Client: The target is the hydrogenase maturation factor HypA from Aquifex aeolicus: MHEFSIVQSLLTLIEDYARENNAKSVTKVVVSIGVLSGVEPHLLEMAFNTFKEGTVAEKAELIMEIEKLKIKCMDCGKESEKEELNMLCPGCGSLNTQIISGQDMFLKSLELEVD

The starting antibody Fv, with heavy (HC) and light (LC) chains each numbered sequentially, is: VH: EVQLVQSGAEVKKPGSSVKVSCKASGGSLSYYTISWVRQAPGQGLEWMGGIYLIFGTINYAQKFQGRVTITADESTSTAYMELSSLRSEDTAVYYCARYSPLLPEEPPSWGQGTLVTVSS VL: NFMLTQPHSVSESPGKTVTISCTRSSGSIYLNYVYWYQQRPGSAPTTVIYRNNQRPSGVPDRFSGSIDSSSNSASLTISGLKTEDEADYYCQSEDSSLSVWVFGGGTKLTVL

Predicted complex (target, then binder):
């Protein structure tokens, strides 16, 4: 399961950050999950809660922020939040658009407890 | 950010193998992708393959399938690329490159390159 | 499989603006990030644009990247050209798989 492998890498990244900041524990983990990332939030959460045991993040709350697809039209300049996952500008119908958000899954922030 | 330091230049005979190392100074490899790219004299960049440790996958360019082996040792933060059955046209500079999908604000970084010369 | 097509060379005078194109032969350009690398003679490539239009720290703001979904292409634009910008430039993108890279053929920029 991709989410299991992602969580293991995420926990390693979290441990590196905690060590670099001399953290006693991690209390909150905020991840951003784009709708085009291919990551299933409920599977990610289940994997996180399973693998966090015995780590610096054992007691951490996972917060998942879902990023919708946002595009910028390069013809009319409109920025749009898309419910349908296509690249069509809802303002002018152009396909000359760029993705602003919704492609990524990433670690957004950590809350650390330091001595 | 992290420096990628590659092993030194090598001179090899046709039919032999070469193994190039790529060491990250600090940090874990487990949340990174390491790609191997070569450049023959006067030529462009050519992707050879990559190890995607976050997903536990290795992919090779079809041209090199069967001759290239990519590995990583997470305990030493070092990736390796081994190319076998060397020919003169394998004379090139070999680069490693690194990025993480979990760290979108970190641009890909490149090693300094390793010259491999294949001659009789 | 897809290809990324770049012009073989471009040239322009100091202080002017140049645009280097990168056209994807199949699949949609916007579904995978485009990266731009600068390579000076005898040196390793360095990243000048990542994730379509992002500039790494230390890269001058006269470097910019863009995507044109209608022509299925990416562009690197360098304004206020300096002689130090003379280099080879490569675009790169991924297949639908995150672990497969494709490079453009490279563009030699000459600053006259």

Consultant: Every structure and effect discussed here is a computed prediction, not a measurement.

Client: What about HC S to K at position 28 with Y to Q at position 31?

Consultant: In CDR-H1, S28 grazes target T12 and D16, while Y31 lies against target S9, T12 and L13 and hydrogen-bonds to D16. Predicted affinity decreases sharply, so the start remains the working design. No reliable pose emerges, possibly because glutamine cannot cover the helix as the ring does.

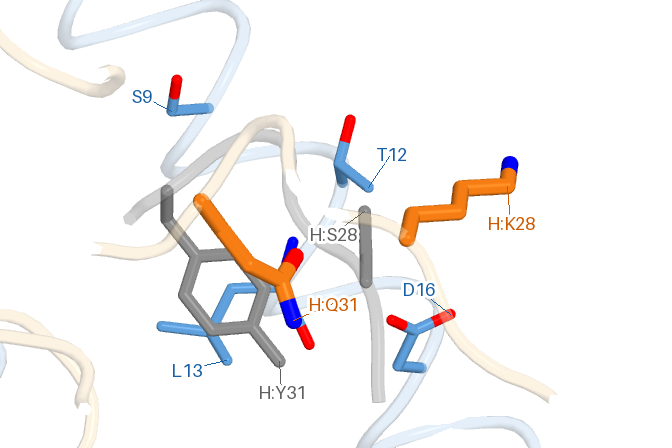
HC Y to Q at position 31 and S to K at position 28 beside target S9, T12, L13 and D16, with old side chains gray, new ones orange and target residues blue. The close-ups each come from a single predicted structure, whose polar contacts are dashed; the text counts only contacts that most of the models share.

Client: And HC S to A at position 30 with G to Y at position 56?

Consultant: S30 in CDR-H1 bonds through its backbone to target S9, and G56 in CDR-H2 skims target S5. The calculation strongly disfavors this mutant. Its placement is uncertain, but alanine retains a backbone able to bond, so crowding by tyrosine is plausible.

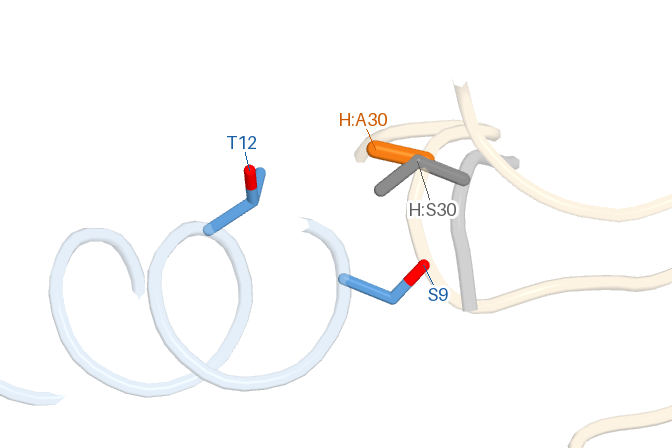
HC S to A at position 30, with target S9 and T12.

Client: HC L to D at position 102, plus LC Y to K at position 33?

Consultant: L102 in CDR-H3 nestles among target S9, L10, L13 and M105 and pairs backbones with L107. Y33 in CDR-L1 rests on target Q103 and D104, hydrogen-bonding to the latter. The mutant comes out far behind, with no dependable pose. Burying a charge in that greasy pocket is probably costly.

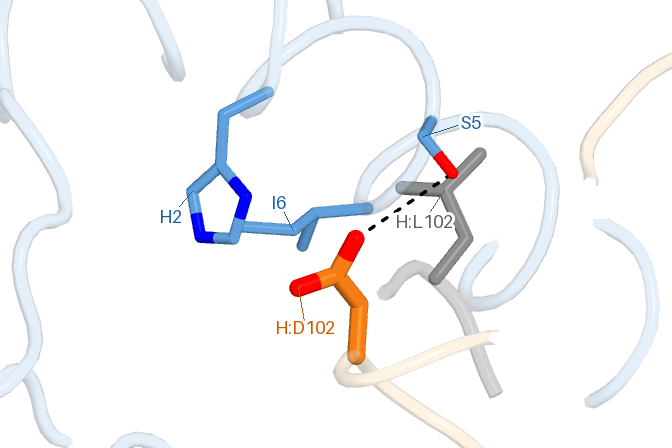
HC L to D at position 102 near target H2, S5 and I6, with the old binder overlaid on the new pose.

Client: How about LC Y to Q at position 30 and S to Y at position 99?

Consultant: Y30 in CDR-L1 contacts target M87 and I99, with a backbone bond to Q103; S99 in CDR-L3 has no steady partner. Predicted affinity increases greatly, making this the working design. LC Q30 keeps target M87 and bonds to the T97 backbone, LC S69 gains a bond to target N96, and LC Y99 only brushes target H2. The new polar bonds may explain it, though neither substitution is isolated.

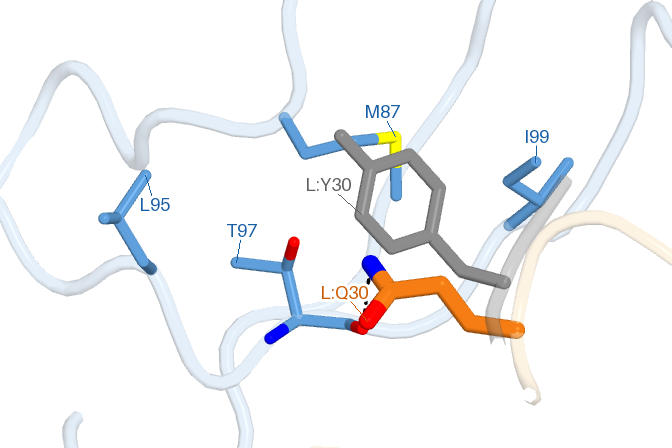
LC Y to Q at position 30, with target M87, L95, T97 and I99.

Client: HC L to V at position 103, with LC Q to G at position 30?

Consultant: L103 in CDR-H3 touches target L13, and LC Q30 holds target M87 and T97. The mutant falls behind in the prediction. Valine still reaches L13, while glycine gives up both of glutamine's contacts, the likelier cost.

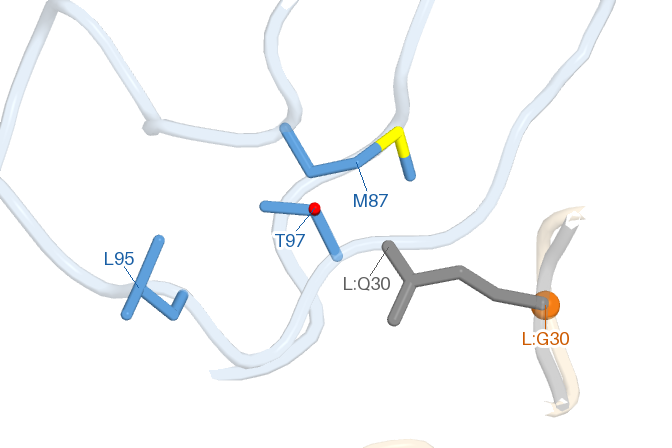
LC Q to G at position 30, with target M87, L95 and T97.

Client: What of HC G to Y at position 56 and L to V at position 102?

Consultant: HC G56 now makes a backbone bond to target S5, and HC L102 fills the pocket by target L10 and M105. Predicted affinity drops steeply, and no trustworthy pose remains. Valine may underfill the pocket, tyrosine may crowd the helix, or both.

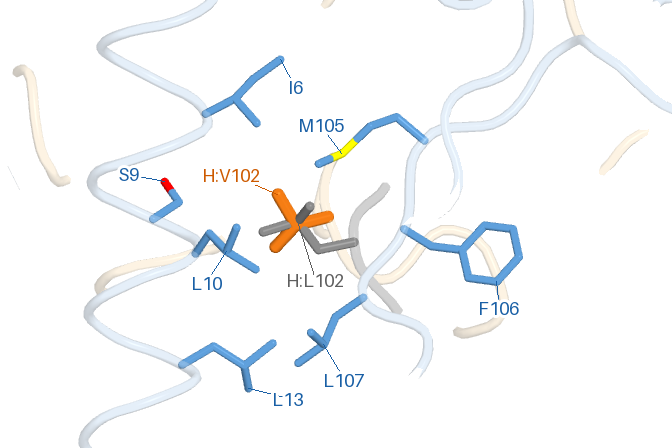
HC L to V at position 102, with target residues including L10, L13 and M105.

Client: HC S to N at position 30, alongside LC N to D at position 32?

Consultant: HC S30 has its backbone bond to target S9; N32 in CDR-L1 grazes target Q103. The calculation disfavors the pair. HC N30 keeps that bond and adds one to target T12, while LC D32 has no steady contact. The contacts don't explain the decline, though repulsion from target D104 is conceivable.

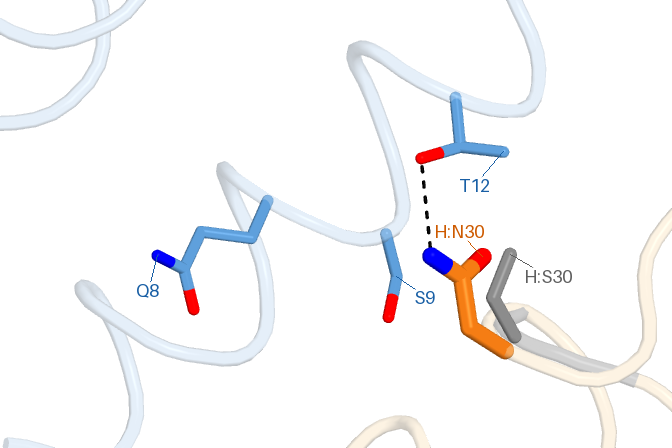
HC S to N at position 30, with target Q8, S9 and T12.

Client: And LC Y to H at position 33 with Y to S at position 99?

Consultant: LC Y33 covers target Q103 and D104, and LC Y99 skims target H2. Predicted affinity decreases. Histidine still bonds to D104 but loses the packing, and serine makes no lasting contact. The larger ring at 33 seems to offer more than a hydrogen bond.

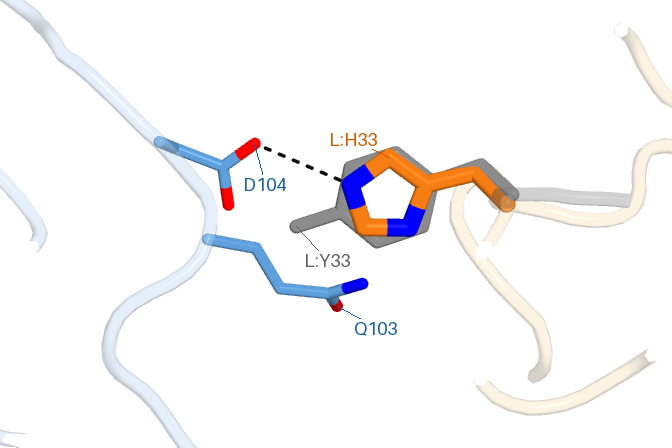
LC Y to H at position 33, with target Q103 and D104.

Client: HC I to V at position 54 and F to Y at position 55?

Consultant: Both CDR-H2 residues lean on target I6; HC I54 also touches target S9 and makes backbone bonds to S5 and I6. This mutant comes out slightly ahead and becomes the working design. Both positions keep their contacts and LC S69 loses its bond to target N96, so the small gain has no evident cause.

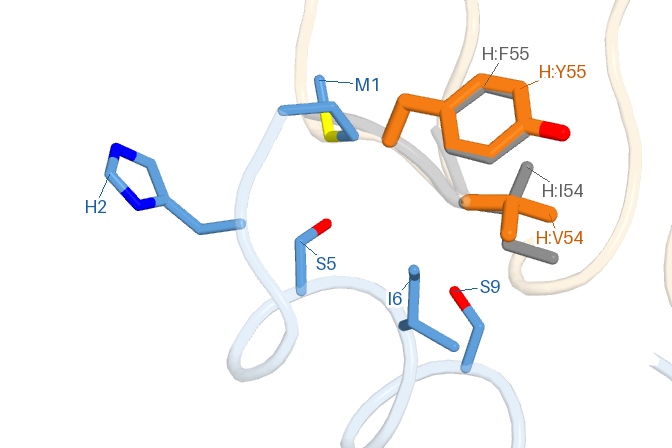
HC I to V at position 54 and F to Y at position 55, with target residues including S5, I6 and S9.

Client: What about LC Q to N at position 30 with Y to R at position 33?

Consultant: LC Q30 touches target M87 and bonds to T97's backbone and side chain; LC Y33 lies over target Q103 and D104. The prediction puts this mutant behind. The shorter asparagine keeps the backbone bond but misses M87, and arginine trades packing for a salt bridge to D104. Either loss could be responsible.

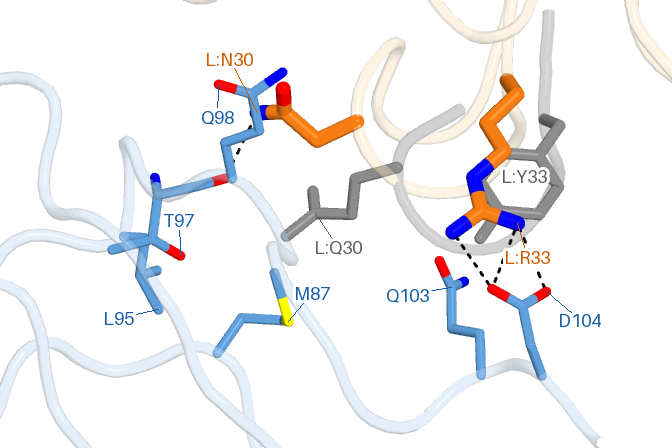
LC Q to N at position 30 and Y to R at position 33, with target residues including M87, T97 and D104.

Client: HC Y to N at position 31, plus P to W at position 101?

Consultant: HC Y31 spans the target helix from S9 to D16, and P101 in CDR-H3 lightly touches target M105 and F106. The pair is heavily disfavored by the calculation. Without a credible pose, lost ring packing and a distorted CDR-H3 are only guesses.

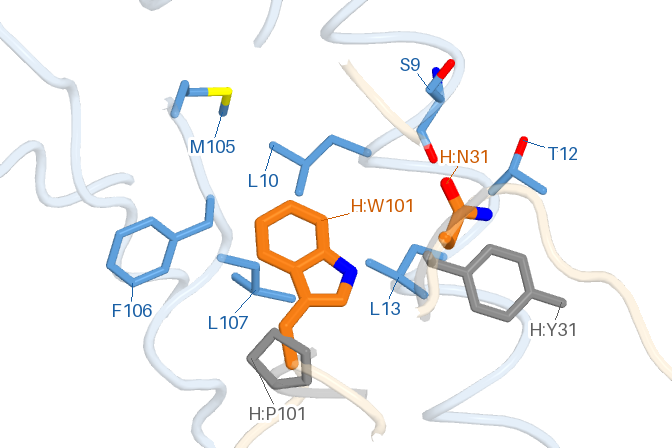
HC Y to N at position 31 and P to W at position 101 near target L13, M105 and F106, with the old binder overlaid on the new pose.

Client: HC V to Q at position 54, with LC Y to R at position 33?

Consultant: HC V54 sits against target I6 and S9, and LC Y33 against target Q103 and D104. Predicted affinity decreases. Arginine pairs with D104, but glutamine hardly meets the helix, and neighboring HC residues let go of target S5 and I6. A long polar side chain may unseat CDR-H2.

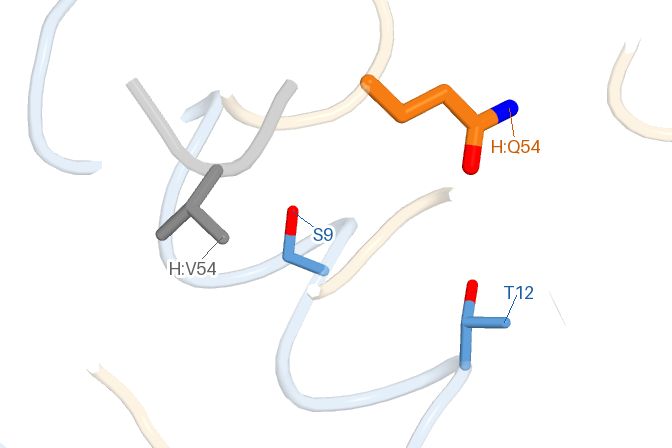
HC V to Q at position 54 near target S9 and T12, with the old binder overlaid on the new pose.

Client: How about HC G to D at position 56 and L to V at position 103?

Consultant: HC G56 bonds through its backbone to target S5, and HC L103 contacts target L13. The calculation favors this mutant, which becomes the working design. Aspartate only grazes S5 and valine keeps L13, so the contacts leave the gain unexplained. Since the same valine falls behind when paired with LC G30, its own contribution is unclear.

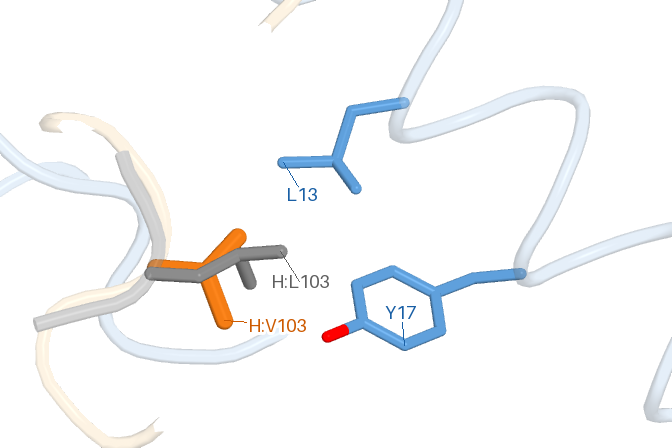
HC L to V at position 103, with target L13 and Y17.

Client: HC Y to W at position 31 and V to M at position 54?

Consultant: HC Y31 covers target S9, T12, L13 and D16; HC V54 makes backbone bonds to target S5 and I6. The mutant comes out behind. Tryptophan still bonds to D16 but no longer packs against it, and HC M54 and L53 lack the bonds to target S5. The larger side chains may fit the helix less closely.

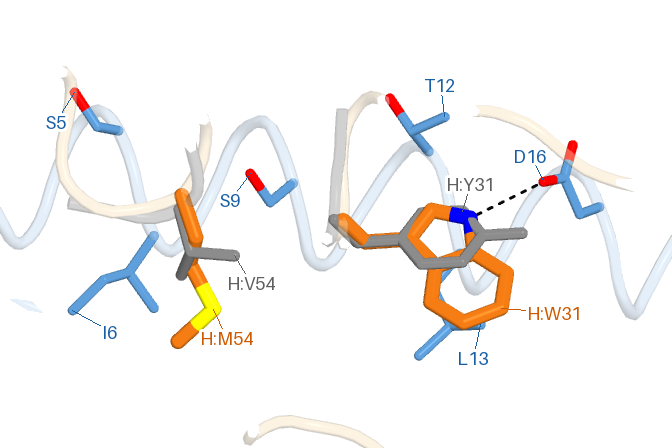
HC Y to W at position 31 and V to M at position 54, with target residues including S5, I6, L13 and D16.

Client: And HC V to Y at position 54 with LC Y to K at position 33?

Consultant: HC V54 tucks against target I6 and S9; LC Y33 now bonds to both target Q103 and D104. Predicted affinity declines. HC Y54 shifts to target Q8, HC Y55 loses target I6, and lysine offers only a salt bridge to D104. Bulk at 54 probably displaces the loop.

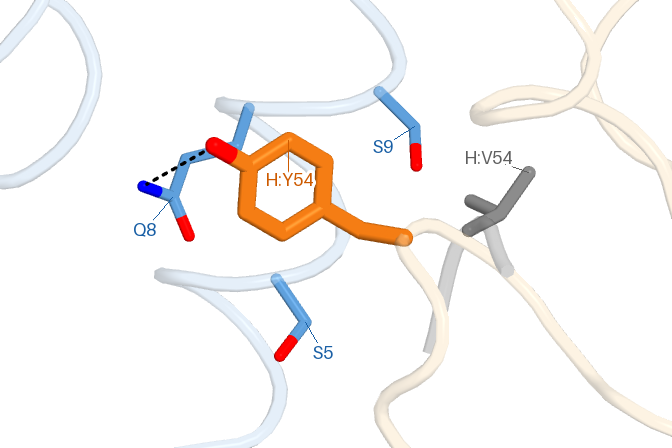
HC V to Y at position 54 near target S5, Q8 and S9, with the old binder overlaid on the new pose.

Client: HC V to I at position 54, plus LC Q to D at position 30?

Consultant: HC V54 contacts target S5, I6 and S9, and LC Q30 engages target M87 and T97. This mutant lands far behind in the prediction. Isoleucine loses S9 and the backbone bond to I6; aspartate moves to target Q98, which loses its bond to LC I67. Earlier working designs tolerate isoleucine, so aspartate is the stronger suspect.

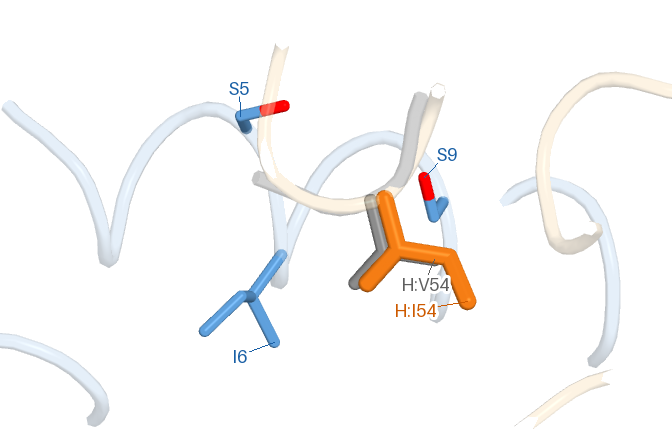
HC V to I at position 54, with target S5, I6 and S9.

Client: What of HC D to L at position 56 with LC R to D at position 51?

Consultant: HC D56 brushes target S5, and R51 in CDR-L2 forms a salt bridge with target D104. Predicted affinity decreases greatly. Leucine settles against S5, but the bridge disappears. Replacing D104's positive partner with another acid is the likely problem.

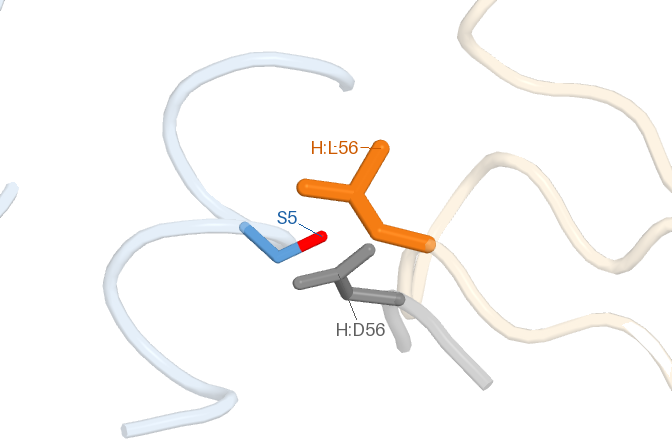
HC D to L at position 56, with target S5.

Client: HC L to F at position 53 and L to F at position 102?

Consultant: L53 in CDR-H2 has a backbone bond to target S5; HC L102 occupies the pocket and pairs backbones with target L107. The calculation strongly disfavors the mutant. HC F102 keeps the pocket contacts and adds target I6, yet both backbone bonds vanish, suggesting that the rings push the loops out of register.

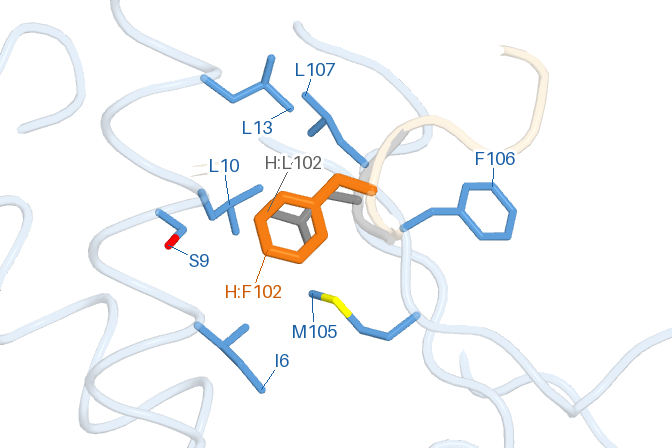
HC L to F at position 102, with target residues including I6, L10, M105 and L107.

Client: HC Y to H at position 31 with L to V at position 102?

Consultant: Both HC residues press on target S9 and L13, with the tyrosine also bonding to D16 and the leucine reaching L10 and M105. The mutant comes out far behind and cannot be placed reliably. Shrinking both side chains probably removes too much packing.

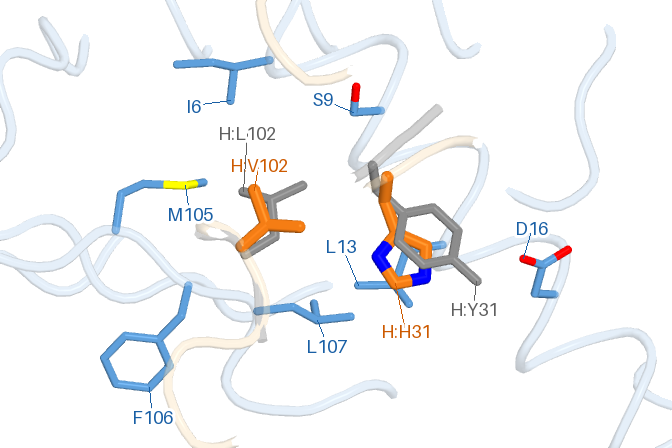
HC L to V at position 102 and Y to H at position 31, with target residues including S9, L13, D16 and M105.

Client: Which design ranks highest overall?

Consultant: It carries HC V54, Y55, D56 and V103 with LC Q30 and Y99, and is predicted to be far ahead of the start, with a confidently modelled interface: VH: EVQLVQSGAEVKKPGSSVKVSCKASGGSLSYYTISWVRQAPGQGLEWMGGIYLVYDTINYAQKFQGRVTITADESTSTAYMELSSLRSEDTAVYYCARYSPLVPEEPPSWGQGTLVTVSS VL: NFMLTQPHSVSESPGKTVTISCTRSSGSIQLNYVYWYQQRPGSAPTTVIYRNNQRPSGVPDRFSGSIDSSSNSASLTISGLKTEDEADYYCQSEDSSLYVWVFGGGTKLTVL

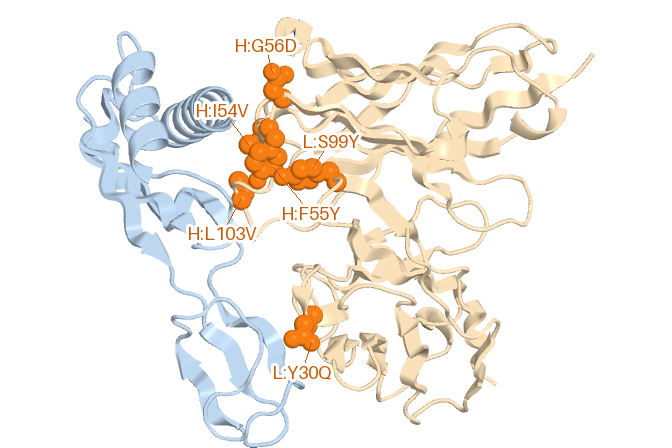
The whole final complex, with the target pale blue, the binder pale orange and side chains that differ from the start as orange spheres.

Client: What does this target want from a binder?

Consultant: Substitutions come in pairs, so individual preferences are inferred. On HC, the predictions favor leucine at 102, fitting among target L10, L13 and M105 while pairing backbones with L107, and tyrosine at 31, covering the target helix and bonding to D16. A compact hydrophobic residue at HC 54 suits target I6 and keeps the loop's backbone near S5. HC D56 with V103 is also favored, for unclear reasons.

On LC, they favor glutamine at 30 to reach target M87 and T97, tyrosine at 33 to both pack and bond at target Q103 and D104, and arginine at 51 to balance D104's charge. Framework residues LC I67 and S69 add contacts along target N96 to Q98.

They disfavor mutants with charged, smaller or aromatic residues at HC 102, long or bulky ones at HC 54, tyrosine at HC 56, acids at LC 30 or 51, or replacements for HC Y31 or LC Y33.